# Side-chain swaps in a nanobody against steroid delta-isomerase

The target is a bacterial steroid delta-isomerase: MTDGASQGAMKAALQAYVDGINRGDAQAVIALFADDAVIEDPVGTPPKRGREIIDWFHQAVAMGAHLVPIGPPRGSHGNAAALAFIVTTDWEGERTSIHSLDTCLFDGMGKIVELKG

The starting binder is a nanobody of 118 residues: ELQLVESGGGLVQAGGSLTVSCAASGRTFSTFNMGWSRQAPGKERELVAVILIGGDTRYADTVKGRFTISRDNAKNTLYLQMNSLKPEDTAMYYCAAIDRYFLDPLMWGQGTQVTVSG

Modelled complex:
């Protein structure tokens, strides 16, 4: 479909997503997303857009979220890429882990236009 | 689309017990991490209990030892058993699908009111 984003660029963006969360840099993570991006997480729930996405990542960083990849980012022949990881947070003094798989679609500028978890 | 309907709220005396329920429909309930949030008037919504897909549970410090979350995947129903209730537990209680960052979710039911009088 699109040839604007290479597999390498998509994989680098997913790595930057992990790195941004892990160093507590919500702005770096937000910058990976297109202005009109949609996040549906978990899948089957109403998607987040615009300010909701911005707030979500600031809150995730404030919670002390940490991502541990399960294997490398995976690309595709199209504009899709995926990454599996474990999200750990400290909630009310207890460490909690959730297993996640994100699939992302990218635009021709290499920005994430859709994330599904 | 997952749809959630809470029920079972009511008026209860301090020290009493109450169970609230959440009926899920529209999608397979068992594929979601689920939780209960509450909101008292003029306060921000607070996540109080979660149950993960694998069955692990977690609780806010304010309710630990008093509240128990459980789920019945065959009935697509989530429960919150509340014991030793305090006036501070007075709130609208919402069930929700929990995102990966333990943030209050995008999907809430209409809520069920729990009022604890002293």
């Amino acid at each position: 479909m699109t040839d604007g984003a290479s597999q390498g660029a998509m994989k680098a963006a997913l790595q930057a997503y992990v790195d941004g969360i892990n160093r507590g840099d919500a702005q770096a993570v937000i910058a990976l997303f297109a202005d009109d991006a949609v996040i549906e997480d978990p899948v089957g729930t109403p998607p987040k857009r615009g300010r909701e996405i911005i707030d979500w990542f600031h809150q995730a960083v404030a919670m002390g979220a940490h991502l541990v990849p399960i294997g490398p980012p995976r690309g595709s022949h199209g504009n899709a890429a995926a990454l599996a990881f474990i999200v750990t947070t400290d909630w009310e003094g207890e460490r909690t882990s959730i297993h996640s798989l994100d699939t992302c679609l990218f635009d021709g500028m290499g920005k994430i236009v859709e994330l599904k978890g | 689309e997952l749809q959630l309907v809470e029920s079972g709220g009511g008026l209860v005396q301090a020290g009493g017990s109450l169970t609230v329920s959440c009926a899920a429909s529209g999608r397979t309930f068992s594929t979601f991490n689920m939780g209960w949030s509450r909101q008292a008037p003029g306060k921000e919504r607070e996540l109080v209990a979660v149950i993960l897909i694998g069955g692990d549970t977690r609780y806010a410090d304010t309710v630990k030892g008093r509240f128990t979350i459980s789920r019945d995947n065959a009935k697509n129903t989530l429960y919150l058993q509340m014991n030793s209730l305090k006036p501070e537990d007075t709130a609208m209680y919402y069930c929700a699908a929990i995102d990966r960052y333990f943030l209050d979710p995008l999907m809430w039911g209409q809520g069920t009111q729990v009022t604890v009088s002293g």

Everything said here about structure and binding rests on computed predictions, with nothing measured. Residues are numbered sequentially along each chain, not by an antibody scheme.

The site is a largely hydrophobic pocket, lined by the target's Tyr17, Trp56, Phe85 and Val87, that also holds two acids, Asp41 and Asp102. The binder's CDR3 loop reaches into it. Beside the pocket, the target's stretch from Trp91 to Ile98 meets CDR2 and nearby framework residues, while its loop from Pro42 to Pro46 meets CDR1 and the end of CDR3.

Each mutant is built on the best design so far, called the parent, and compared with it.

## Glutamine in place of Tyr101

The binder's Tyr101, in CDR3, hydrogen-bonds to the target's Tyr17 and rests against Trp56, Ala60, Ala65 and Val87. With glutamine here, how does the mutant compare with the parent?

It is predicted to bind far worse, and the swap is dropped. No reliable binding arrangement emerges, so there are no new contacts to inspect. Glutamine can form hydrogen bonds, but it probably cannot replace a broad ring among these hydrophobic neighbours.

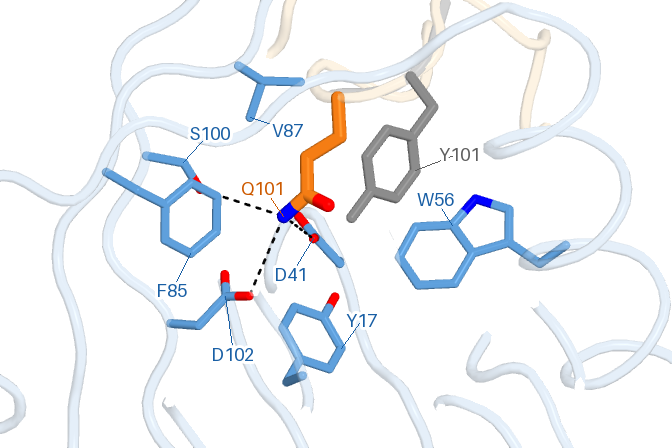
Glutamine (orange) replaces the binder's Tyr101 (gray), with target residues including Tyr17, Trp56 and Val87 in blue. These views use one predicted model apiece and draw its polar contacts as dashes; the text counts only contacts that most of the models share.

## Tryptophan in place of Leu52

In CDR2, the binder's Leu52 lies against the target's Ile98. Does tryptophan in its place make a better binder?

No, the prediction is a much worse one, which cannot be placed on the target with confidence. Both side chains are hydrophobic, so the likely trouble is fitting a large, rigid ring system into a space that suits leucine. Leu52 stays.

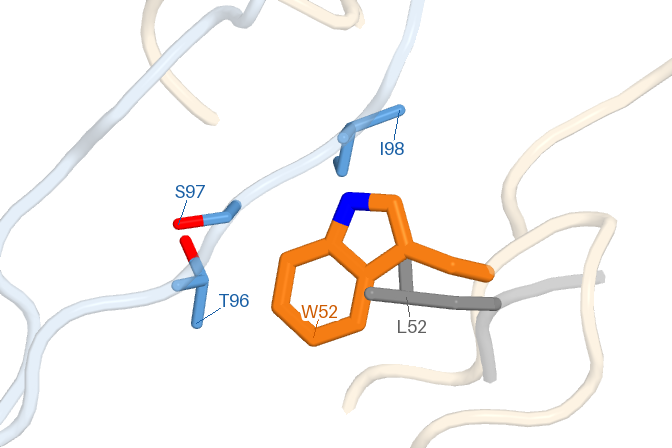
Tryptophan replaces the binder's Leu52 beside the target's Thr96, Ser97 and Ile98.

## Lysine in place of Arg100

The binder's Arg100 extends from CDR3 to form salt bridges with the target's Asp41 and Asp102, hydrogen-bonding to Tyr17 and touching Phe85 and Val87. Would lysine here hurt how the binder sticks?

No, it is predicted to help greatly, and this mutant becomes the parent. Lysine keeps both salt bridges and the contacts with the target's Phe85 and Val87, loses the bond to Tyr17 and now touches Ser100. Its compact charged tip may fit between the acids more comfortably than arginine's wide, flat group.

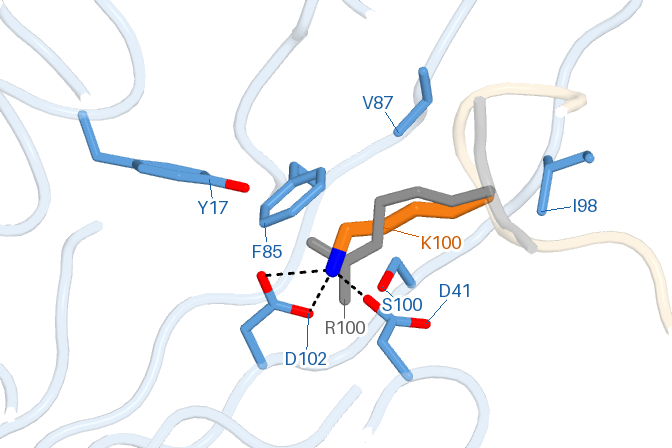
Lysine replaces the binder's Arg100 among the target's Tyr17, Asp41, Phe85 and Asp102.

## Serine in place of Asp104

The binder's Asp104 is in CDR3 but has no lasting contact with the target. Would you expect serine here to destabilise the complex?

No, its predicted stability stays about the same. Serine finds no steady partner either, which suggests that the interface has little use for the charge at this position. The parent is kept.

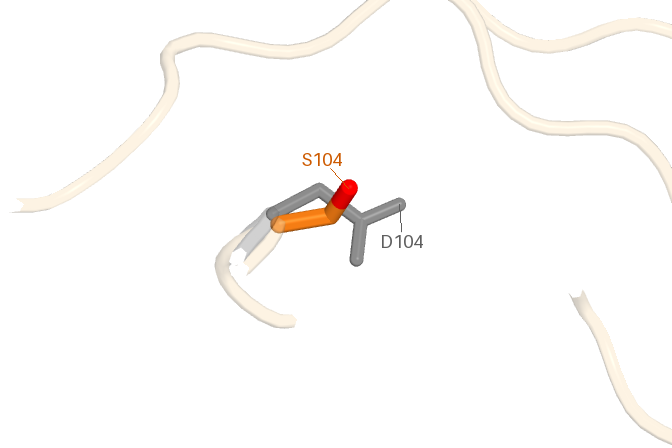
Serine replaces the binder's Asp104, with no target residue near enough to be drawn.

## Histidine in place of Leu52

In the current parent, the binder's Leu52 leans on the target's Thr96. Is binding gained or reduced with histidine here?

Predicted binding is sharply reduced, with no dependable model of the complex, and the swap is set aside. Histidine is smaller and more polar than tryptophan, yet fares similarly. A plausible reading is that this spot prefers a branched aliphatic side chain to a flat ring.

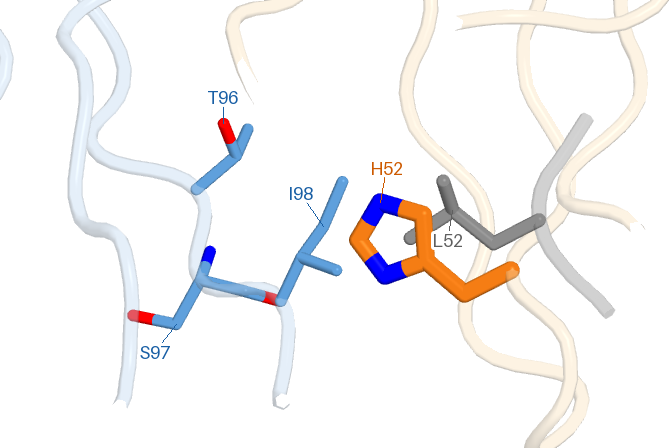
Histidine replaces the binder's Leu52 next to the target's Thr96, Ser97 and Ile98.

## Serine in place of Arg58

The binder's Arg58, in CDR2, lies along the target's Trp91 and Glu94 and hydrogen-bonds to Thr96. Is binding worse or better with serine?

Worse, by prediction, so arginine stays. Serine still touches the target's Trp91 and forms a hydrogen bond to Glu94, but the bond to Thr96 is gone. Although some contacts appear elsewhere, the binder's Phe102 comes away from the target's Trp91 and Thr96. The long arginine may help seat this whole side of the interface.

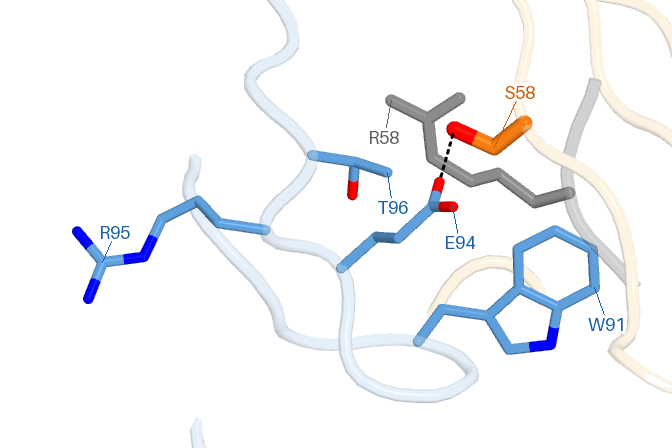
Serine replaces the binder's Arg58 near the target's Trp91, Glu94 and Thr96.

## Isoleucine in place of Asp99

The binder's Asp99, in CDR3, sits against the target's Trp56 and hydrogen-bonds to it. After a swap to isoleucine, how does binding compare with the parent's?

It is predicted to be far weaker, and no trustworthy bound structure results. Isoleucine's side chain cannot accept a hydrogen bond, and its branching close to the backbone may also disturb the loop where it enters the pocket. The parent keeps Asp99.

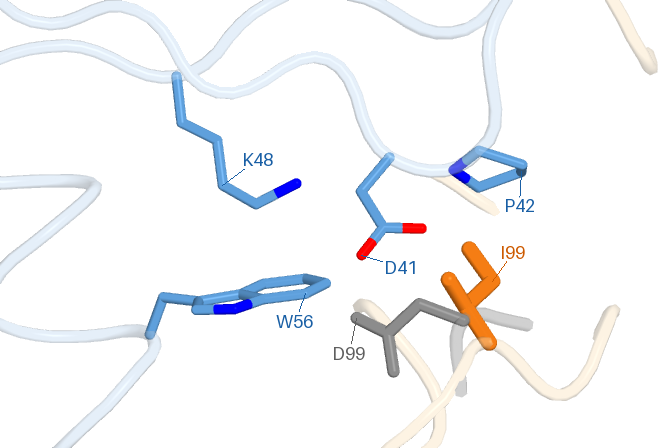
Isoleucine replaces the binder's Asp99 near the target's Asp41, Pro42, Lys48 and Trp56.

## Tyrosine in place of Arg58, alanine in place of Tyr101

The binder's Arg58 contacts the target's Trp91, Glu94 and Thr96, while its Tyr101 sits by the target's Trp56 and bonds to Tyr17. Do tyrosine at 58 and alanine at 101 together make a better binder?

No, a worse one in the prediction, and neither is kept. The new tyrosine covers the same target residues as arginine and hydrogen-bonds to the backbone of Ser97. Alanine only grazes the pocket wall and loses the bond to the target's Tyr17. The missing ring at 101 is a likely cost, though this pair cannot separate the two effects.

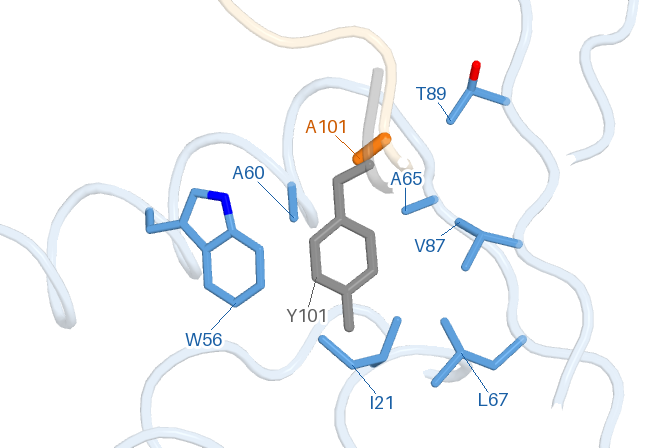
Alanine replaces the binder's Tyr101 amid the target's Trp56, Ala60, Ala65 and Val87.

## Aspartate in place of Leu106

Late in CDR3, the binder's Leu106 touches the target's Glu52. Would aspartate here hurt the binder's hold?

No, it is expected to help, and the mutant becomes the parent. Aspartate makes no steady contact with the target, while elsewhere the binder's Asp61 settles against the target's Glu92. These contacts do not readily explain the gain, particularly as the swap puts one acid near another.

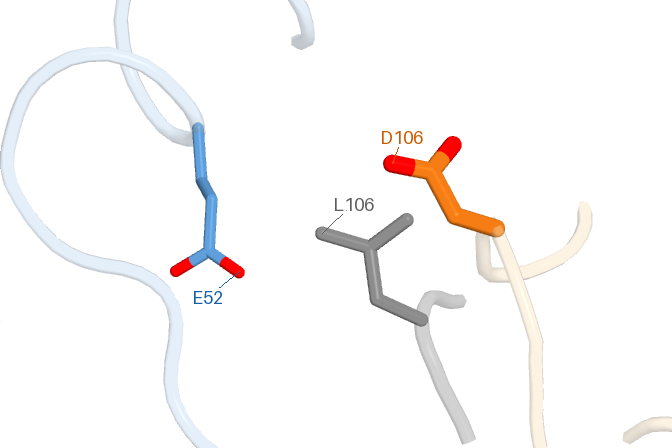
Aspartate replaces the binder's Leu106 near the target's Glu52.

## Leucine in place of Phe29, alanine in place of Pro105

Neither the binder's Phe29, in CDR1, nor its Pro105, in CDR3, touches the target consistently. Would you expect leucine at 29 and alanine at 105 to destabilise the complex?

No, the complex is predicted to be more stable, and both swaps pass into the parent. Leu29 still has no steady contact, but Ala105 now rests on the target's Thr45. Removing proline's backbone constraint might let CDR3 settle closer, although neither swap can be credited alone.

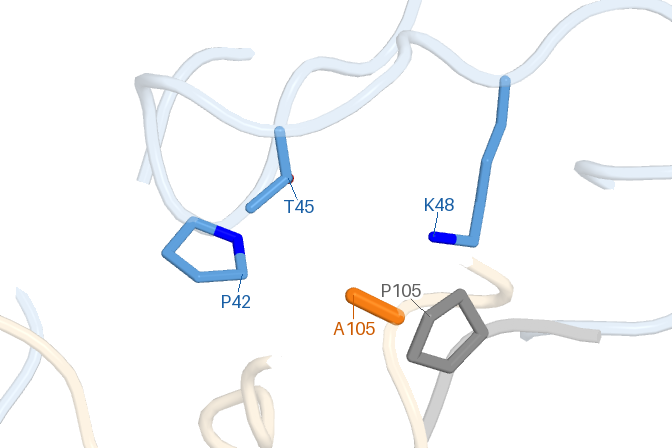
Alanine replaces the binder's Pro105 beside the target's Pro42, Thr45 and Lys48.

## Phenylalanine in place of Asn33

The binder's Asn33, in CDR1, just brushes the target's Ile98. Is binding gained or reduced with phenylalanine here?

Computed binding is reduced, so asparagine remains. The ring does press against the target's Ile98, and the binder's Glu1 picks up a contact with the target's Pro46. Those additions leave the loss unexplained, though the bulky ring could be crowding the binder's own loops.

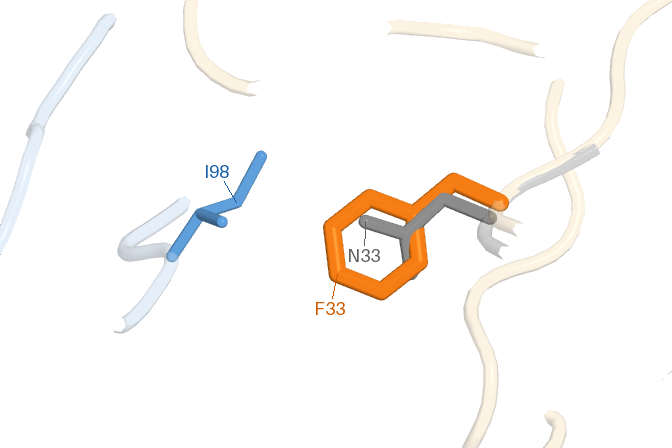
Phenylalanine replaces the binder's Asn33 next to the target's Ile98.

## Tyrosine in place of Phe32

Also in CDR1, the binder's Phe32 lies on the target's Pro42 and Thr45. Is binding worse or better with tyrosine?

Neither, as predicted binding is about the same, and the parent stands. Tyrosine keeps the contact with the target's Pro42 and adds a hydrogen bond to the backbone of Val43, but no longer rests on Thr45. The new bond may merely repay that loss and the cost of taking a hydroxyl out of water.

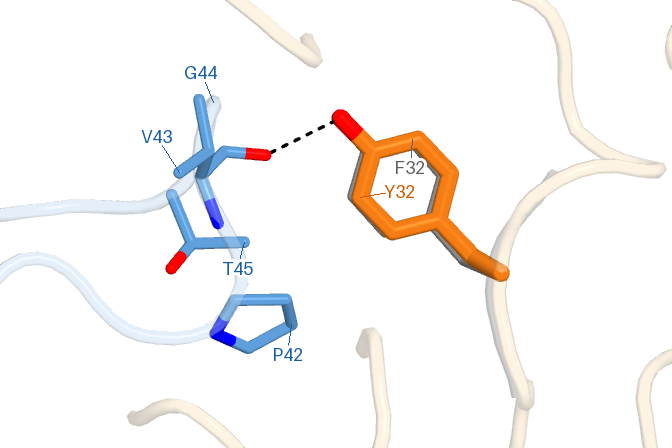
Tyrosine replaces the binder's Phe32 along the target's Pro42, Val43, Gly44 and Thr45.

## Arginine in place of Lys100, phenylalanine in place of Leu103

The binder's Lys100 pairs with the target's Asp41 and Asp102, and its CDR3 neighbour Leu103 touches the target's Gln59 and Met63. With arginine at 100 and phenylalanine at 103, how does the mutant compare with the parent?

It is predicted to bind worse and is not carried forward. Arginine keeps both salt bridges and bonds to the target's Tyr17, while phenylalanine adds contacts with the target's Trp56 and Ala60. The earlier preference for lysine makes arginine the likelier cause, but phenylalanine's own effect is unresolved.

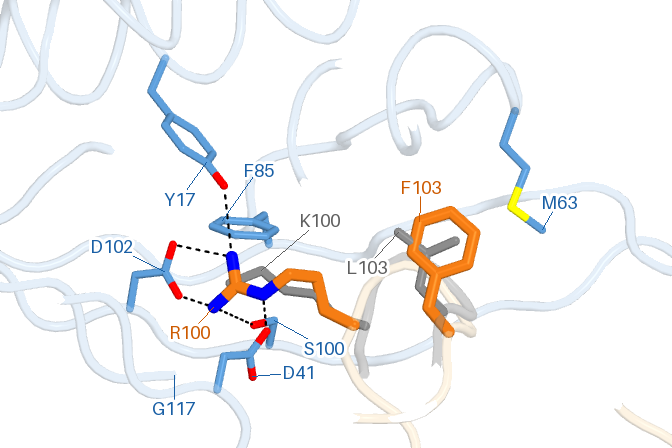
Arginine and phenylalanine replace the binder's Lys100 and Leu103, shown with the target's Tyr17, Asp41, Met63 and Asp102.

## Phenylalanine in place of Tyr59

The binder's Tyr59, in CDR2, makes only glancing contact with the target's Trp91 and Glu92. Does phenylalanine here make a better binder?

No, the prediction is much the same, and tyrosine stays. The ring skims those residues and the target's Glu94, and the binder's Lys64 gains a hydrogen bond to the backbone of the target's Glu92. The tyrosine hydroxyl seems to contribute little.

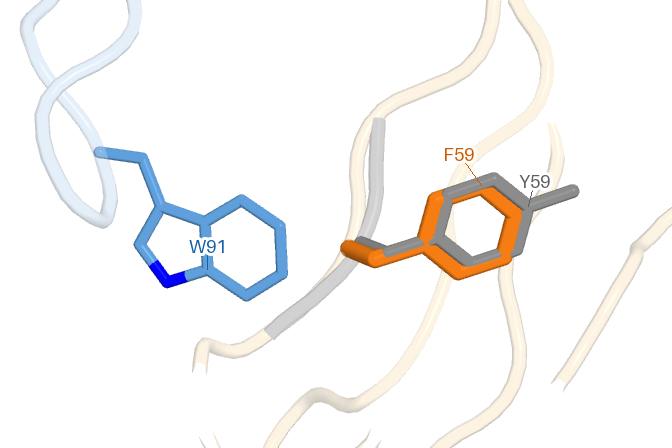
Phenylalanine replaces the binder's Tyr59 near the target's Trp91.

## Tryptophan in place of Tyr59

Tryptophan puts a larger ring where the binder's Tyr59 skirts the target's Trp91 and Glu92. Would that hurt how the binder sticks?

No real effect is predicted, so the parent is unchanged. Tryptophan touches the same two residues just as lightly. This position probably lies too far toward the rim for ring size to matter.

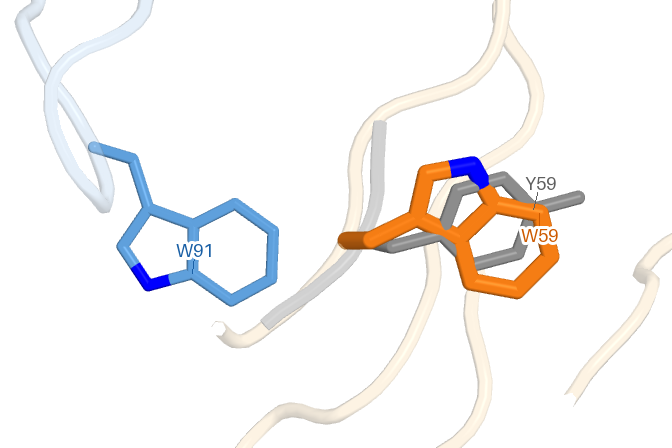
Tryptophan replaces the binder's Tyr59, shown with the target's Trp91.

## Serine in place of Phe102

The binder's Phe102, in CDR3, nestles against the target's Thr89, Trp91 and Thr96. Would you expect serine here to destabilise the complex?

Yes, the predicted loss is large, and the swap is rejected. Serine leaves all three partners and touches the target's Gln59 instead. Despite some new contacts elsewhere, the binder's Arg58 loses its hydrogen bond to the target's Thr96, and its Ala105 parts from the target's Thr45. The ring probably both fills a hydrophobic space and steadies the surrounding loops.

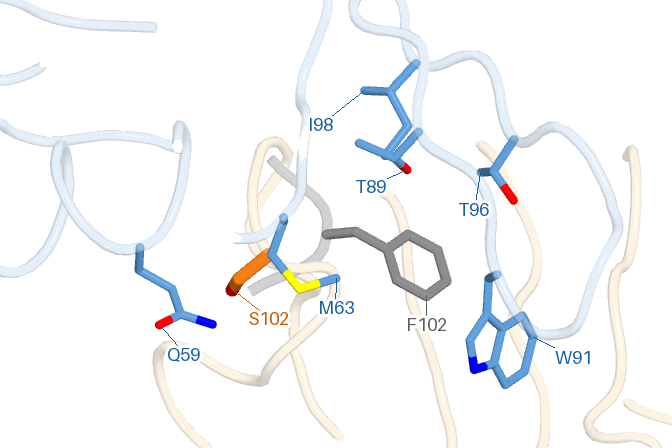
Serine replaces the binder's Phe102 among the target's Gln59, Thr89, Trp91 and Thr96.

## Glycine in place of Arg58

The binder's Arg58 still spans the target's Trp91 and Glu94 and bonds to Thr96. Is binding gained or reduced with glycine?

Reduced, according to the prediction, and arginine is retained. Glycine scarcely reaches the target's Trp91 and Glu94 and makes no bond to Thr96. A new salt bridge from the binder's Lys64 to the target's Glu94 apparently does not compensate. As with serine, the likely problem is too little side chain to cover this surface.

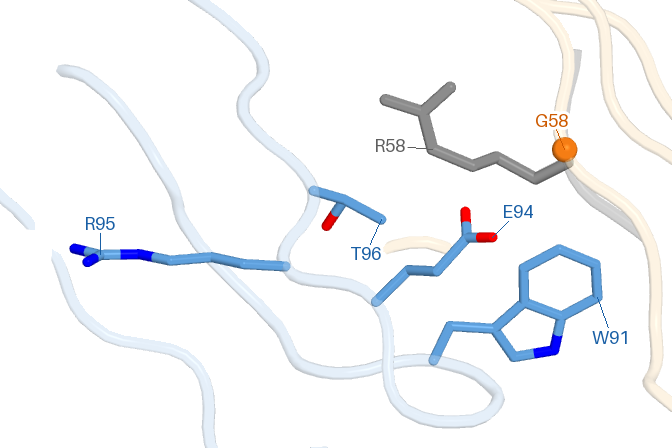
Glycine replaces the binder's Arg58 opposite the target's Trp91, Glu94 and Thr96.

## Serine in place of Arg58, methionine in place of Phe102

The binder's Arg58 and Phe102 both contact the target's Trp91 and Thr96. Is binding worse or better with serine at 58 and methionine at 102?

It is predicted to be worse, and the pair is dropped. Methionine preserves the ring's contacts and adds the target's Ile98, whereas serine touches only Trp91. Serine at 58 was unfavorable alone in an earlier parent and could account for the loss, so methionine's own effect remains open.

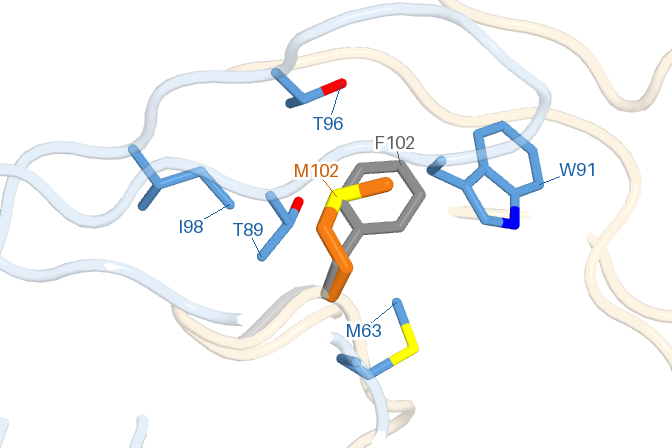
Methionine replaces the binder's Phe102 beside the target's Thr89, Trp91, Thr96 and Ile98.

## Arginine in place of Lys100

The binder's Lys100 bridges the target's Asp41 and Asp102, touches Phe85 and Val87, and hydrogen-bonds to Ser100. With arginine as the only swap, how does the mutant compare with the parent?

It is predicted to bind worse, so lysine stays. Arginine keeps the salt bridges and reaches the target's Tyr17 and Trp56, but loses Ser100. That lost bond is unlikely to be the whole reason, since arginine kept it in the double mutant with Phe103, which also fell behind. The shape of the charged tip is an explanation that fits every comparison at this position.

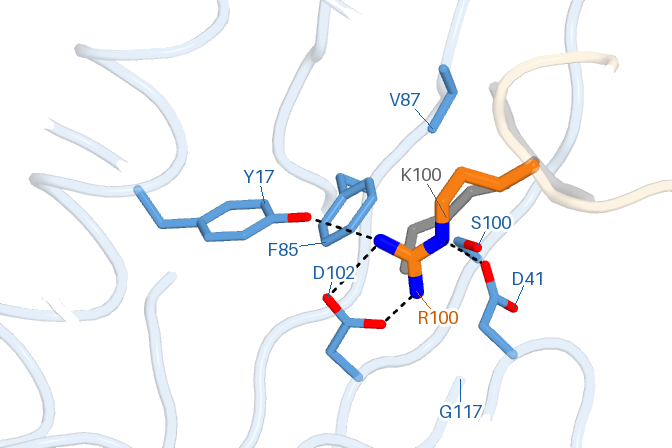
Arginine replaces the binder's Lys100 among the target's Tyr17, Asp41, Ser100 and Asp102.

## The resulting design

The best design of the series is: ELQLVESGGGLVQAGGSLTVSCAASGRTLSTFNMGWSRQAPGKERELVAVILIGGDTRYADTVKGRFTISRDNAKNTLYLQMNSLKPEDTAMYYCAAIDKYFLDADMWGQGTQVTVSG

It carries leucine in place of Phe29, lysine in place of Arg100, alanine in place of Pro105 and aspartate in place of Leu106. It is predicted to bind far better than the start, and its interface is modelled with confidence.

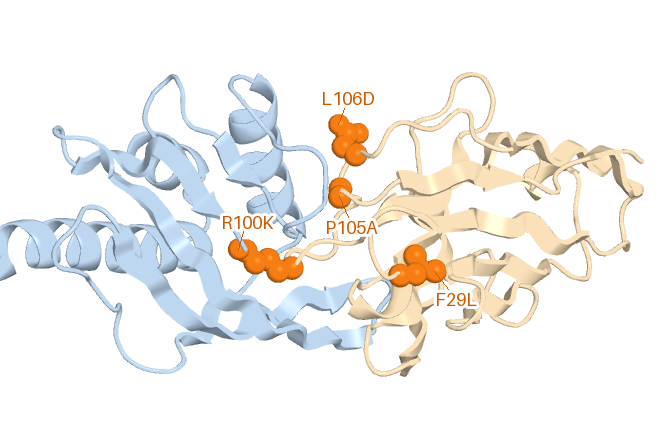
The whole final complex is shown with the target in pale blue, the binder in pale orange and the side chains that differ from the start as orange spheres.

## What this target wants from a binder

The predictions favor an interface carried by binder positions 99 to 102. Aspartate at 99 supplies a hydrogen bond to the target's Trp56, and lysine at 100 suits the acidic pair Asp41 and Asp102 better than arginine does. Tyrosine at 101 offers a ring for the pocket wall and a hydroxyl for the target's Tyr17. Position 102 appears to need a large hydrophobic side chain, with phenylalanine the best supported.

Beside the pocket, the predictions favor leucine at binder position 52 and a long arginine at 58, lying across the target's Trp91 and Glu94. They also favor aspartate at binder position 106 and the pairing of Leu29 with Ala105, for less clear reasons. The swaps tried at 32, 59 and 104 make little difference.

The changes to avoid in the binder, on these predictions, are rings at 52, phenylalanine at 33, very small residues at 58, isoleucine at 99, and small or polar replacements for the rings at 101 and 102. Extra contacts alone are a poor guide, since several mutants add them with no gain in predicted binding.